The target is the nuclease-like domain-containing protein of the CoiA competence family from Pseudomonas, possibly a single domain of it: MTPDAFTHDDQPVYASDYTTNEWDALKARSLENPFAFKMGCCSSRAILKTSINGLQFFAHYSDECATAPETKWHIAGKDMVLGALNLYGVNPRMEVSGGTGKDRWKADVYFEFGDRKIAIELQRSYQHLRDFVRRQERYERYGVECYWLVRDEVAKPLSKSILRKRWIEEFNRTMPPDSFFVNLPTFFFGILNPEADVHVNVHSPRLSTSHFELLAAIFSNDLRWNGKHWSITPDTAG

The starting binder is a nanobody, numbered sequentially along its chain: QVQLQESGGGLVQAGGSLRLSCAASGNTKSTENMGWYRQAPGKEREFVAAIFKSGLTLYADSVKGRFTISRDNAKNTVYLQMNSLKPEDTAVYYCASFYIYYWGQGTQVTVSS

Backbone model:
């Protein structure tokens, strides 16, 4: 059985072995000394928490497990996006916040070019279609373009929700004609696979390309809705 | 497994033109997404232009409207047509596969005032 955590000296610890008083003392120690405990699953910094129901447990300091597939995907995806944008000389930044109050947003990757403000979101976990739309609209209120790269596990329920929305709203619950109806003009999303062939590692309905070409198209404003689906318009060279 | 050979550099007066060529050999799949970079003395290498499998092109702001990237698939060659050259265009120009693993040796472009 894997320990809940380890001390810095690699001694195993279990949250269930401590009384409330002992736990509170260890909690203070974990906040004061970033090297006091590390998670049993990934060896990253651990902190001690008590749930509202009194359950004692160890948590990642960063709220993420570095070995989780969605976390590995997110790290790899950000590196790929930043790498391509740096190659294009657009000076991207990570974890950029904007907006005010309840309209605050935070972009995984952000860059500016001329008067354009562009966010690239890397969505690793389930998000309902209404939240994709809400977050897109929030970006738009601040003049920020937003483009989504998603895990395959995110894309599956999203595509189903888009199809259902269009089936109800556009086709009055009759059968829609084909797969291009899993697109909306309100936002772009592409499935990013960091482990795929780098020449074809982004897929969207009717679009299969590299993250290099997709990001170049975003940068050059050549990723556009054509009335039916999103496409890259290749003949825009000056 | 890809070899890149640049040519076409030289000395030119400001306002003049040059055409650079990048001949590629080896795996042609890896030459579908190609770019040009340049490095001036004392500066970091910077992006100039790219051409992608779809035919999409991308240009740095400093060269847009003056430079044109193109490709001849029959010759497996990518070109950079450079017009209205300025002294600040002086640099070694490198052809690259988009992943930077396949850099050419570079060709010197010198623009005199």
């Amino acid at each position: 059985m894997t320990p809940d955590a380890f001390t810095h000296d690699d001694q195993p610890v279990y949250a269930s072995d401590y009384t409330t008083n002992e736990w509170d003392a260890l909690k203070a120690r974990s906040l004061e000394n970033p090297f006091a405990f590390k998670m049993g699953c990934c060896s990253s910094r651990a902190i001690l928490k008590t749930s509202i129901n009194g359950l004692q447990f160890f948590a990642h300091y960063s709220d993420e497990c570095a070995t989780a597939p969605e976390t590995k995907w997110h790290i790899a995806g950000k590196d790929m996006v930043l790498g391509a944008l740096n190659l294009y000389g657009v000076n991207p930044r990570m974890e950029v916040s904007g907006g005010t109050g309840k309209d605050r947003w935070k972009a995984d990757v952000y860059f500016e070019f001329g008067d354009r403000k562009i966010a690239i979101e890397l969505q690793r976990s389930y998000q309902h279609l209404r939240d994709f739309v809400r977050r897109q609209e929030r970006y738009e209120r601040y003049g920020v373009e937003c483009y989504w790269l998603v895990r395959d596990e995110v894309a599956k329920p999203l595509s189903k929700s888009i199809l259902r929305k269009r089936w109800i709203e556009e086709f009055n619950r009759t059968m829609p004609p084909d797969s291009f109806f899993v697109n909306l003009p309100t936002f772009f999303f592409g499935i990013l696979n960091p482990e795929a062939d780098v020449h074809v590692n982004v897929h969207s309905p009717r679009l299969s390309t590299s993250h290099f070409e997709l990001l170049a198209a975003i940068f050059s404003n050549d990723l556009r809705w054509n009335g039916k689906h999103w496409s890259i318009t290749p003949d825009t060279a000056g | 497994q890809v070899q890149l050979q640049e040519s076409g550099g030289g000395l030119v007066q400001a306002g003049g033109s040059l055409r650079l060529s990048c001949a590629a050999s080896g795996n042609t799949k890896s030459t579908e997404n190609m770019g040009w970079y340049r490095q001036a003395p004392g500066k970091e290498r910077e992006f100039v232009a790219a051409i992608f499998k779809s035919g999409l092109t991308l240009y740095a702001d400093s060269v847009k409207g003056r430079f044109t990237i193109s490709r001849d698939n029959a010759k497996n060659t990518v070109y950079l047509q450079m017009n209205s050259l300025k002294p600040e265009d002086t640099a070694v120009y490198y052809c690259a596969s988009f992943y930077i693993y396949y850099w050419g040796q570079g060709t010197q472009v010198t623009v005199s005032s």

The target's site centres on a helical face bearing Leu87, Tyr88, Phe212, Glu213, Ala216 and Phe219. Around it lie the strand residues Phe113 and Ile232 and loops carrying Asp197, Val198, His199 and Ser210. The starting binder meets this surface with its three CDR loops and part of its framework. All structures and changes in binding described here come from computation, not from experiment.

## Candidate 1

Leu56Glu, in CDR2, is expected to make a much weaker binder. The leucine rests against the target's Ala216, Ala217, Asp222, Ile232 and Pro234, whereas the variant cannot be placed reliably. A likely cause is that glutamate gives up hydrophobic contact while bringing negative charge near the target's Glu213 and Asp222.

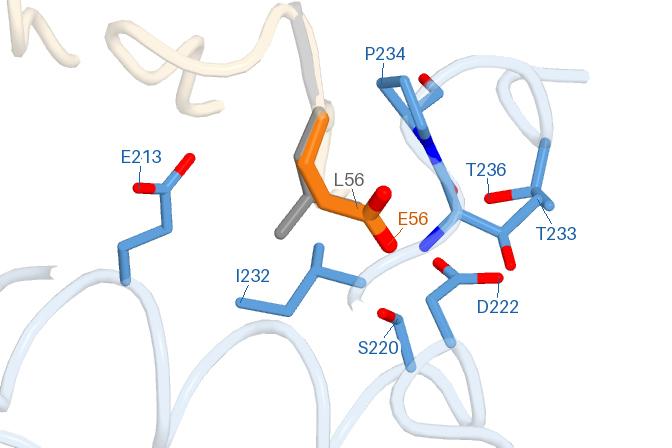
Leu56Glu laid onto the earlier pose near target Glu213, Asp222 and Ile232, with the old side chain gray, the new one orange and target residues blue. The close-ups each come from a single predicted structure, whose polar contacts are dashed; some don't hold up in repeat predictions, and the text doesn't count them.

## Candidate 2

Ser54Gln and Leu58Asp, both in CDR2, are together far inferior by the score. Ser54 hydrogen-bonds to the target's Glu213, and Leu58 lies against its Tyr88, Ala216 and Phe219. No dependable pose emerges for the variant. Burying aspartate in that nonpolar patch is probably costly, but the two effects cannot be separated.

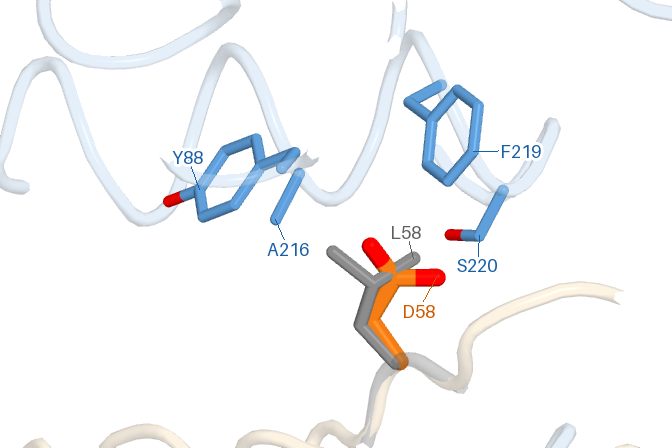
Leu58Asp laid onto the earlier pose, with target Tyr88, Ala216 and Phe219.

## Candidate 3

With Ser54Asn alone, the design is less likely to bind, by the model. Serine engages the target's Glu213 through both backbone and side chain, and with asparagine the pose becomes uncertain. Although an amide can also donate hydrogen bonds, it may be too bulky for this close approach.

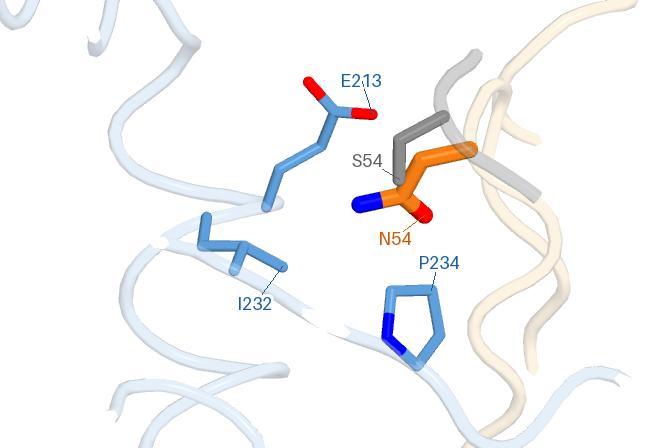
Ser54Asn beside target Glu213, Ile232 and Pro234.

## Candidate 4

Thr57Ser, in CDR2, leaves the score essentially unchanged. Neither side chain keeps a lasting contact with the target, so removing a methyl group has little to disturb. The starting design remains the best so far.

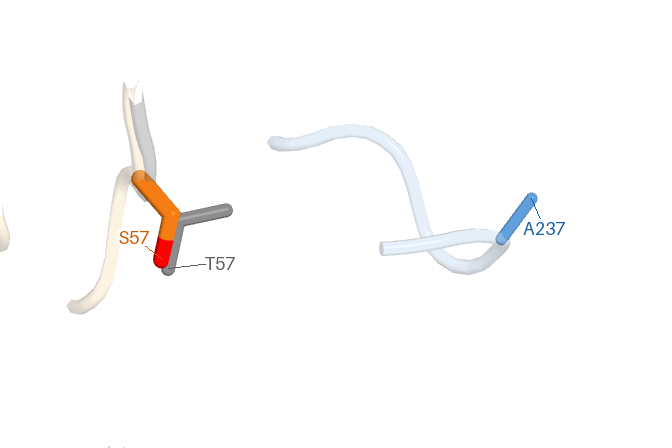
Thr57Ser, with target Ala237.

## Candidate 5

Asn33Asp, in CDR1, is expected to give a stronger binder. The asparagine only grazes the target's His199, and the aspartate only grazes its Ser210. A carboxylate could accept a hydrogen bond from either, but such faint contacts do not establish the reason. This becomes the best design so far.

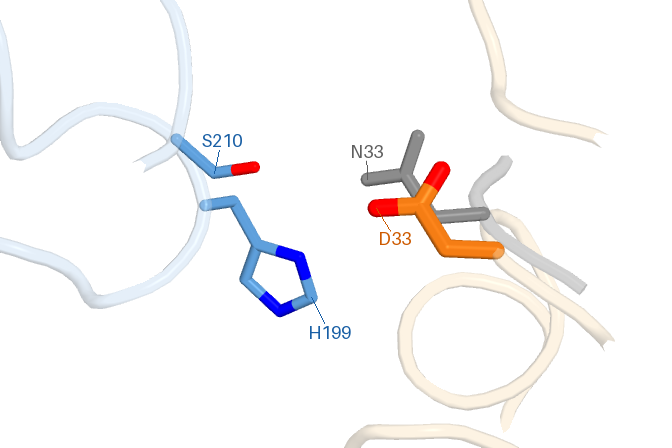
Asn33Asp near target His199 and Ser210.

## Candidate 6

Pairing Leu58Asp with Tyr99Phe, in CDR3, makes binding far less likely, by the model. Leu58 covers the target's Tyr88, Ala216 and Phe219, while Tyr99 sits against its Val198, His199 and Phe212. The variant finds no trustworthy placement. Phenylalanine keeps the ring, so suspicion falls on the aspartate shared with candidate 2, though neither swap is tested alone.

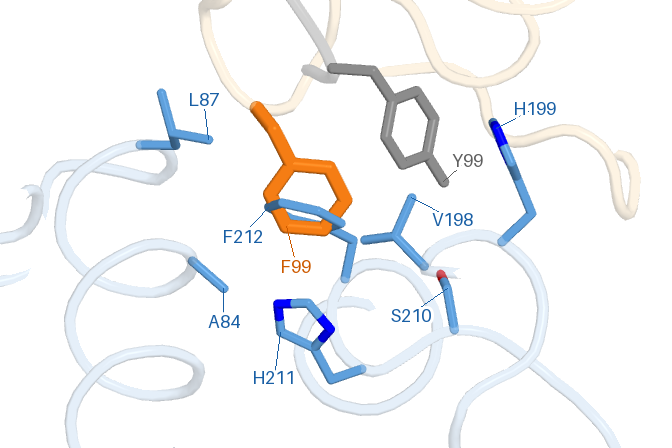
Tyr99Phe laid onto the earlier pose, among target Val198, His199, Ser210 and Phe212.

## Candidate 7

Tyr99Arg is inferior by the score. Arginine stays against the target's Val198 and His199, hydrogen-bonds to His199 and forms a salt bridge with Asp197, but it gives up tyrosine's contact with Phe212. Meanwhile the binder's Lys29 loses its own bridge to Asp197 and its contact with His199. The new ion pair appears to displace an existing one rather than add to it.

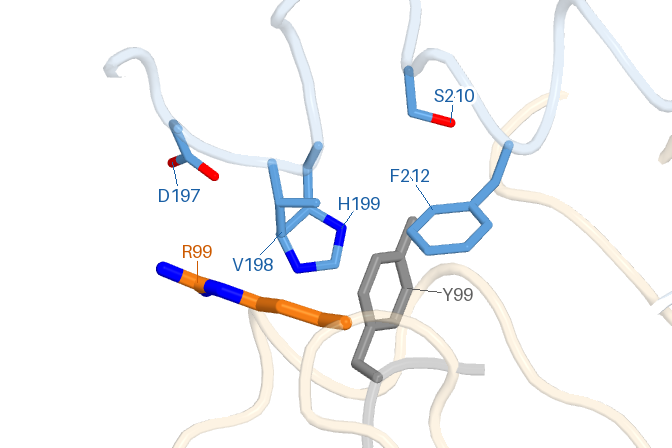
Tyr99Arg with target Asp197, Val198, His199 and Phe212.

## Candidate 8

A weaker binder is expected from Lys29Leu, in CDR1. Lysine pairs with the target's Asp197 and leans on His199, whereas leucine holds no persistent contact. In this pose, the polar loop seems to offer a shorter, uncharged side chain nothing in exchange for the salt bridge.

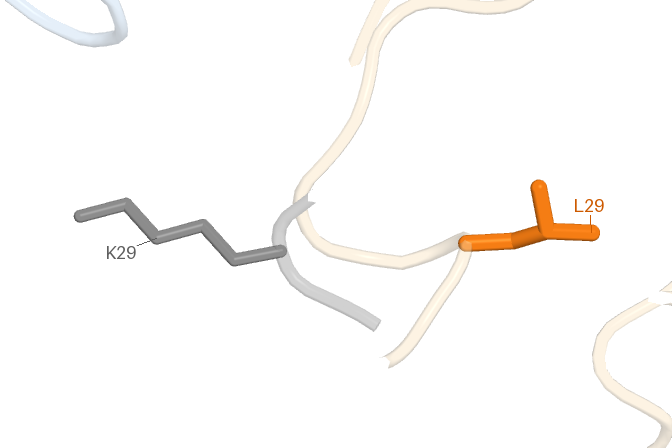
Lys29Leu, with the old binder laid onto the new pose and no target residue close enough to draw.

## Candidate 9

The CDR2 swaps Leu56Gln and Tyr59Leu yield a design that is far inferior by the score. Leu56 had touched the target's Ala216, Ala217, Asp222 and Pro234, and the variant's pose is unresolved. Glutamine may surrender that packing without supplying a complementary charge. Tyr59 has no regular target contact, but an effect on the binder's own structure cannot be excluded.

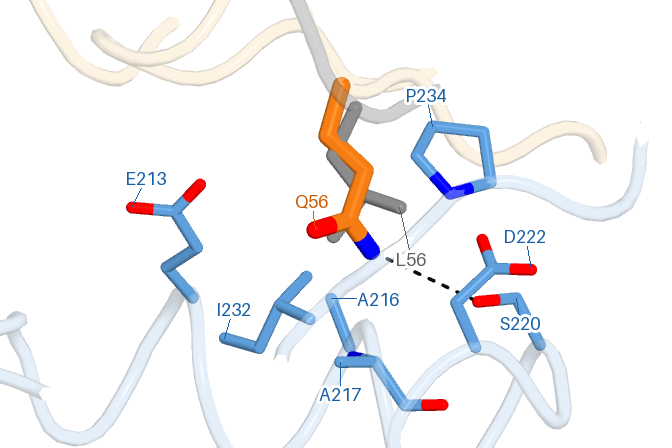
Leu56Gln near target Ala216, Ala217, Asp222 and Pro234.

## Candidate 10

By the model, Lys29Asp with Tyr99Phe is much less likely to bind. Phe99 retains tyrosine's contacts with the target's Val198, His199 and Phe212. Asp29, however, loses the salt bridge to Asp197 and merely brushes His199. Reversing the charge opposite an acidic residue is the more plausible cause, although the missing tyrosine hydroxyl could contribute.

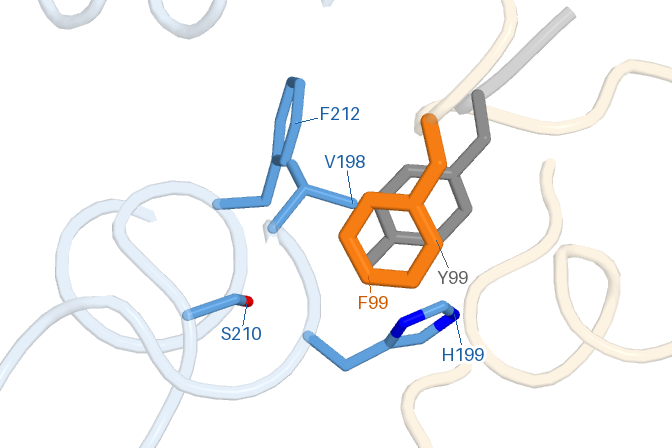
Tyr99Phe against target Val198, His199, Ser210 and Phe212.

## Candidate 11

Phe98Trp, in CDR3, is expected to bind about as well as the best design so far, and is not kept. The larger ring still meets the target's Phe212 but exchanges Tyr88 for Leu87. One hydrophobic contact seems simply to replace another.

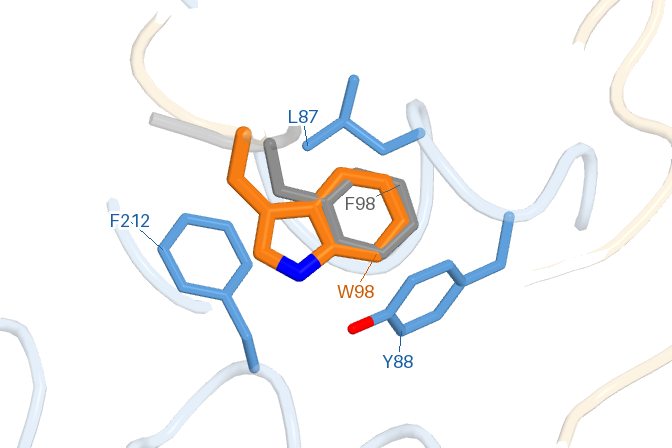
Phe98Trp beside target Leu87, Tyr88 and Phe212.

## Candidate 12

Tyr101Asp, in CDR3, is far superior by the score. Tyrosine makes only a glancing contact with the target's Asn53, and aspartate has no sustained partner. The binder's framework Tyr37 also loses its contact with the target's Leu87. These changes do not explain the gain. The swap joins Asn33Asp in the best design so far.

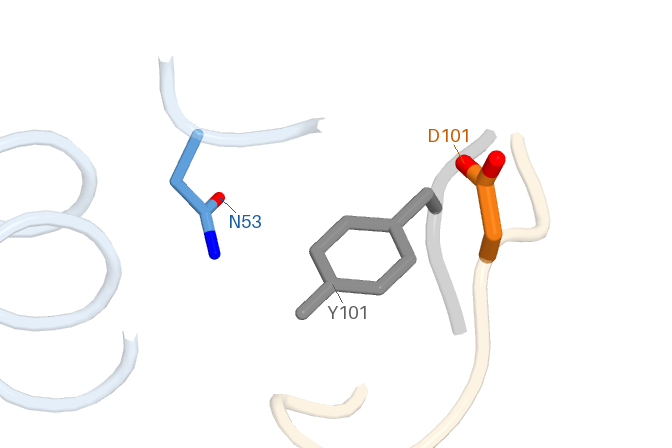
Tyr101Asp, with target Asn53.

## Candidate 13

With Tyr99Gln, binding is about equally likely, by the model. Glutamine keeps the target's Val198 and His199 but loses Phe212 and the hydrogen bond that tyrosine now makes to Ser210. Other binder residues may compensate: Asp33 bonds to Ser210, Glu32 reaches His199, and Tyr37 returns to Leu87. Tyr99 is retained.

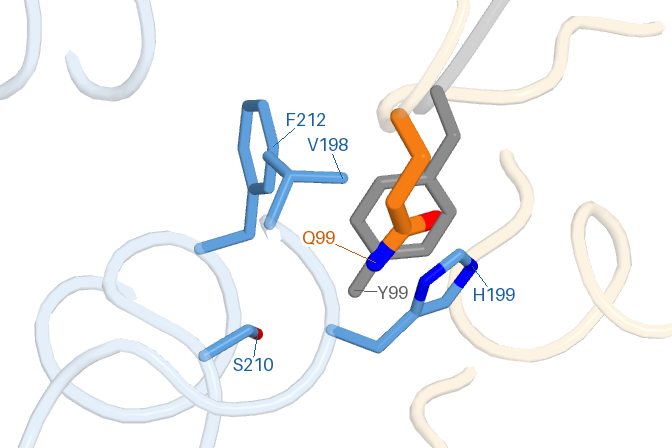
Tyr99Gln near target Val198, His199, Ser210 and Phe212.

## Candidate 14

Leu56Arg combined with Phe98Leu is expected to be a much weaker binder. Arginine trades leucine's packing for salt bridges to the target's Glu213 and Asp222 and a hydrogen bond to the Thr233 backbone. Leu98 only skims Leu87, Tyr88 and Phe212, where phenylalanine had sat against both aromatic rings. The binder's Lys29 also loses a backbone hydrogen bond to His199. The lost aromatic packing may outweigh the new ion pairs, but neither swap is isolated.

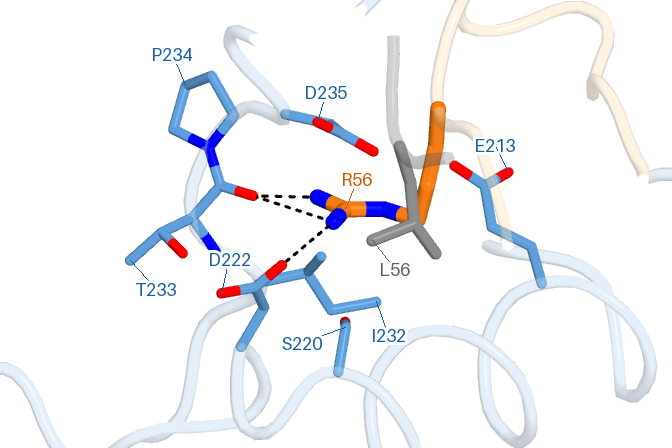
Leu56Arg near target Glu213, Asp222 and Thr233.

## Candidate 15

Leu56Arg combined with Leu58Tyr is superior by the score. Arg56 forms a salt bridge with the target's Glu213, lies along Ile232 and hydrogen-bonds to its backbone. Tyr58 covers Tyr88, Ala216 and Phe219 as leucine did, now with an aromatic ring.

The pose also shifts. The binder's Glu32 and Asp33 settle against the target's His199, and Asp33 bonds to Ser210. Lys29 lets go of Asp197 and His199, and the binder's Phe52 leaves Tyr88. Arginine is evidently tolerated in this setting, which strengthens the suspicion of Phe98Leu in candidate 14, but the gain belongs to the pair. Both swaps enter the best design so far.

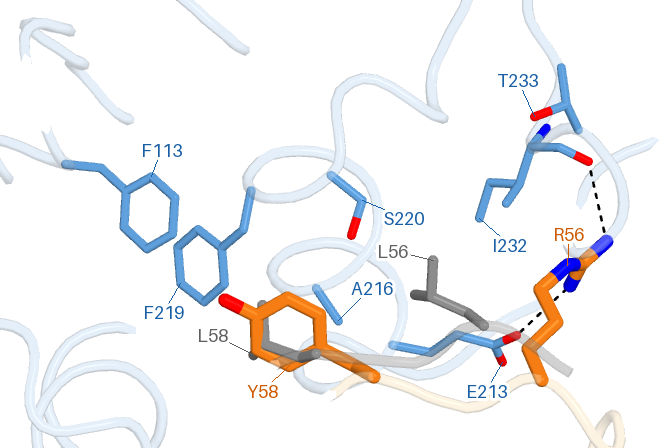
Leu56Arg and Leu58Tyr with target Glu213, Ala216, Phe219 and Ile232.

## Candidate 16

Asp33Glu makes the design far less likely to bind, by the model. Glutamate preserves the packing against the target's His199 and the hydrogen bond to Ser210, but loses the backbone hydrogen bond to His199. Its extra methylene also brings the carboxylate close to the target's Glu213, where repulsion is likely. The swap is not kept.

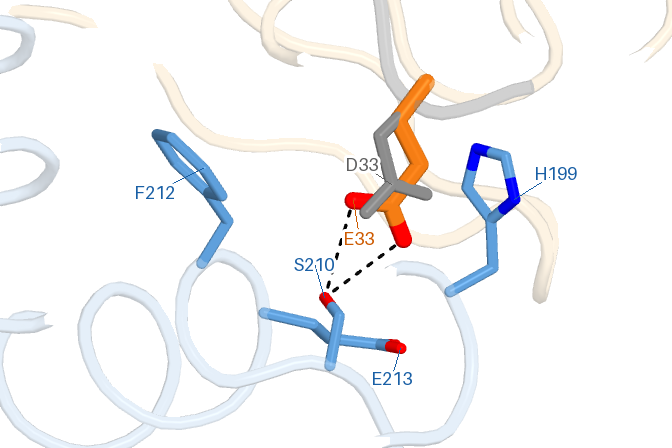
Asp33Glu among target His199, Ser210 and Glu213.

## The best design and what the target favors

Candidate 15 is the best overall, carrying Asn33Asp, Leu56Arg, Leu58Tyr and Tyr101Asp. It is expected to be a much stronger binder than the start, and its interface is modelled with confidence.

Its sequence is: QVQLQESGGGLVQAGGSLRLSCAASGNTKSTEDMGWYRQAPGKEREFVAAIFKSGRTYYADSVKGRFTISRDNAKNTVYLQMNSLKPEDTAVYYCASFYIDYWGQGTQVTVSS

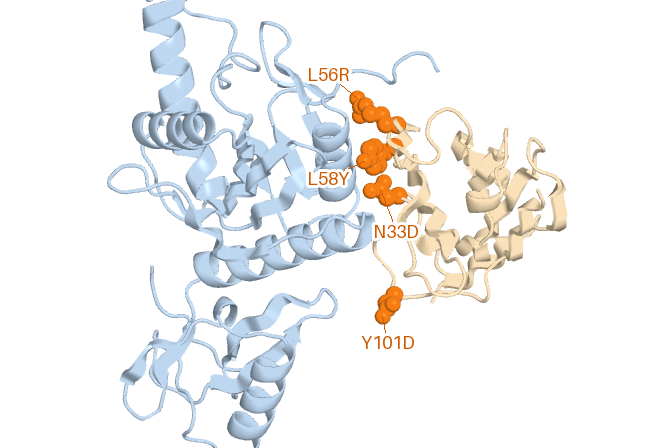
The final complex, with the target pale blue, the binder pale orange and the side chains that differ from the start as orange spheres.

The predictions favor aromatic or hydrophobic cover for the target's helical face. The binder's Phe47 and Tyr58 meet Tyr88, Tyr37 meets Leu87, and Phe52, Phe98 and Tyr99 gather around Phe212. Position 98 accepts either phenylalanine or tryptophan, while position 99 tolerates glutamine in place of tyrosine.

Around this core, the predictions favor polar groups of suitable length and charge. The target's Glu213 is served by a small serine at binder position 54 and by arginine at 56, the latter successful alongside Tyr58. Its His199 and Ser210 suit a short aspartate at 33. Lysine at 29 helps in the earlier pose, although the final design dispenses with its salt bridge. Aspartate is strongly preferred to tyrosine at 101, for reasons the contacts do not reveal.

The predictions disfavor glutamate at binder positions 33 and 56, near the target's own acids, as well as asparagine at 54 and arginine at 99. Aspartate at 29 or 58, glutamine at 54 or 56, and leucine at 98 also warrant caution, although each appears only in paired swaps.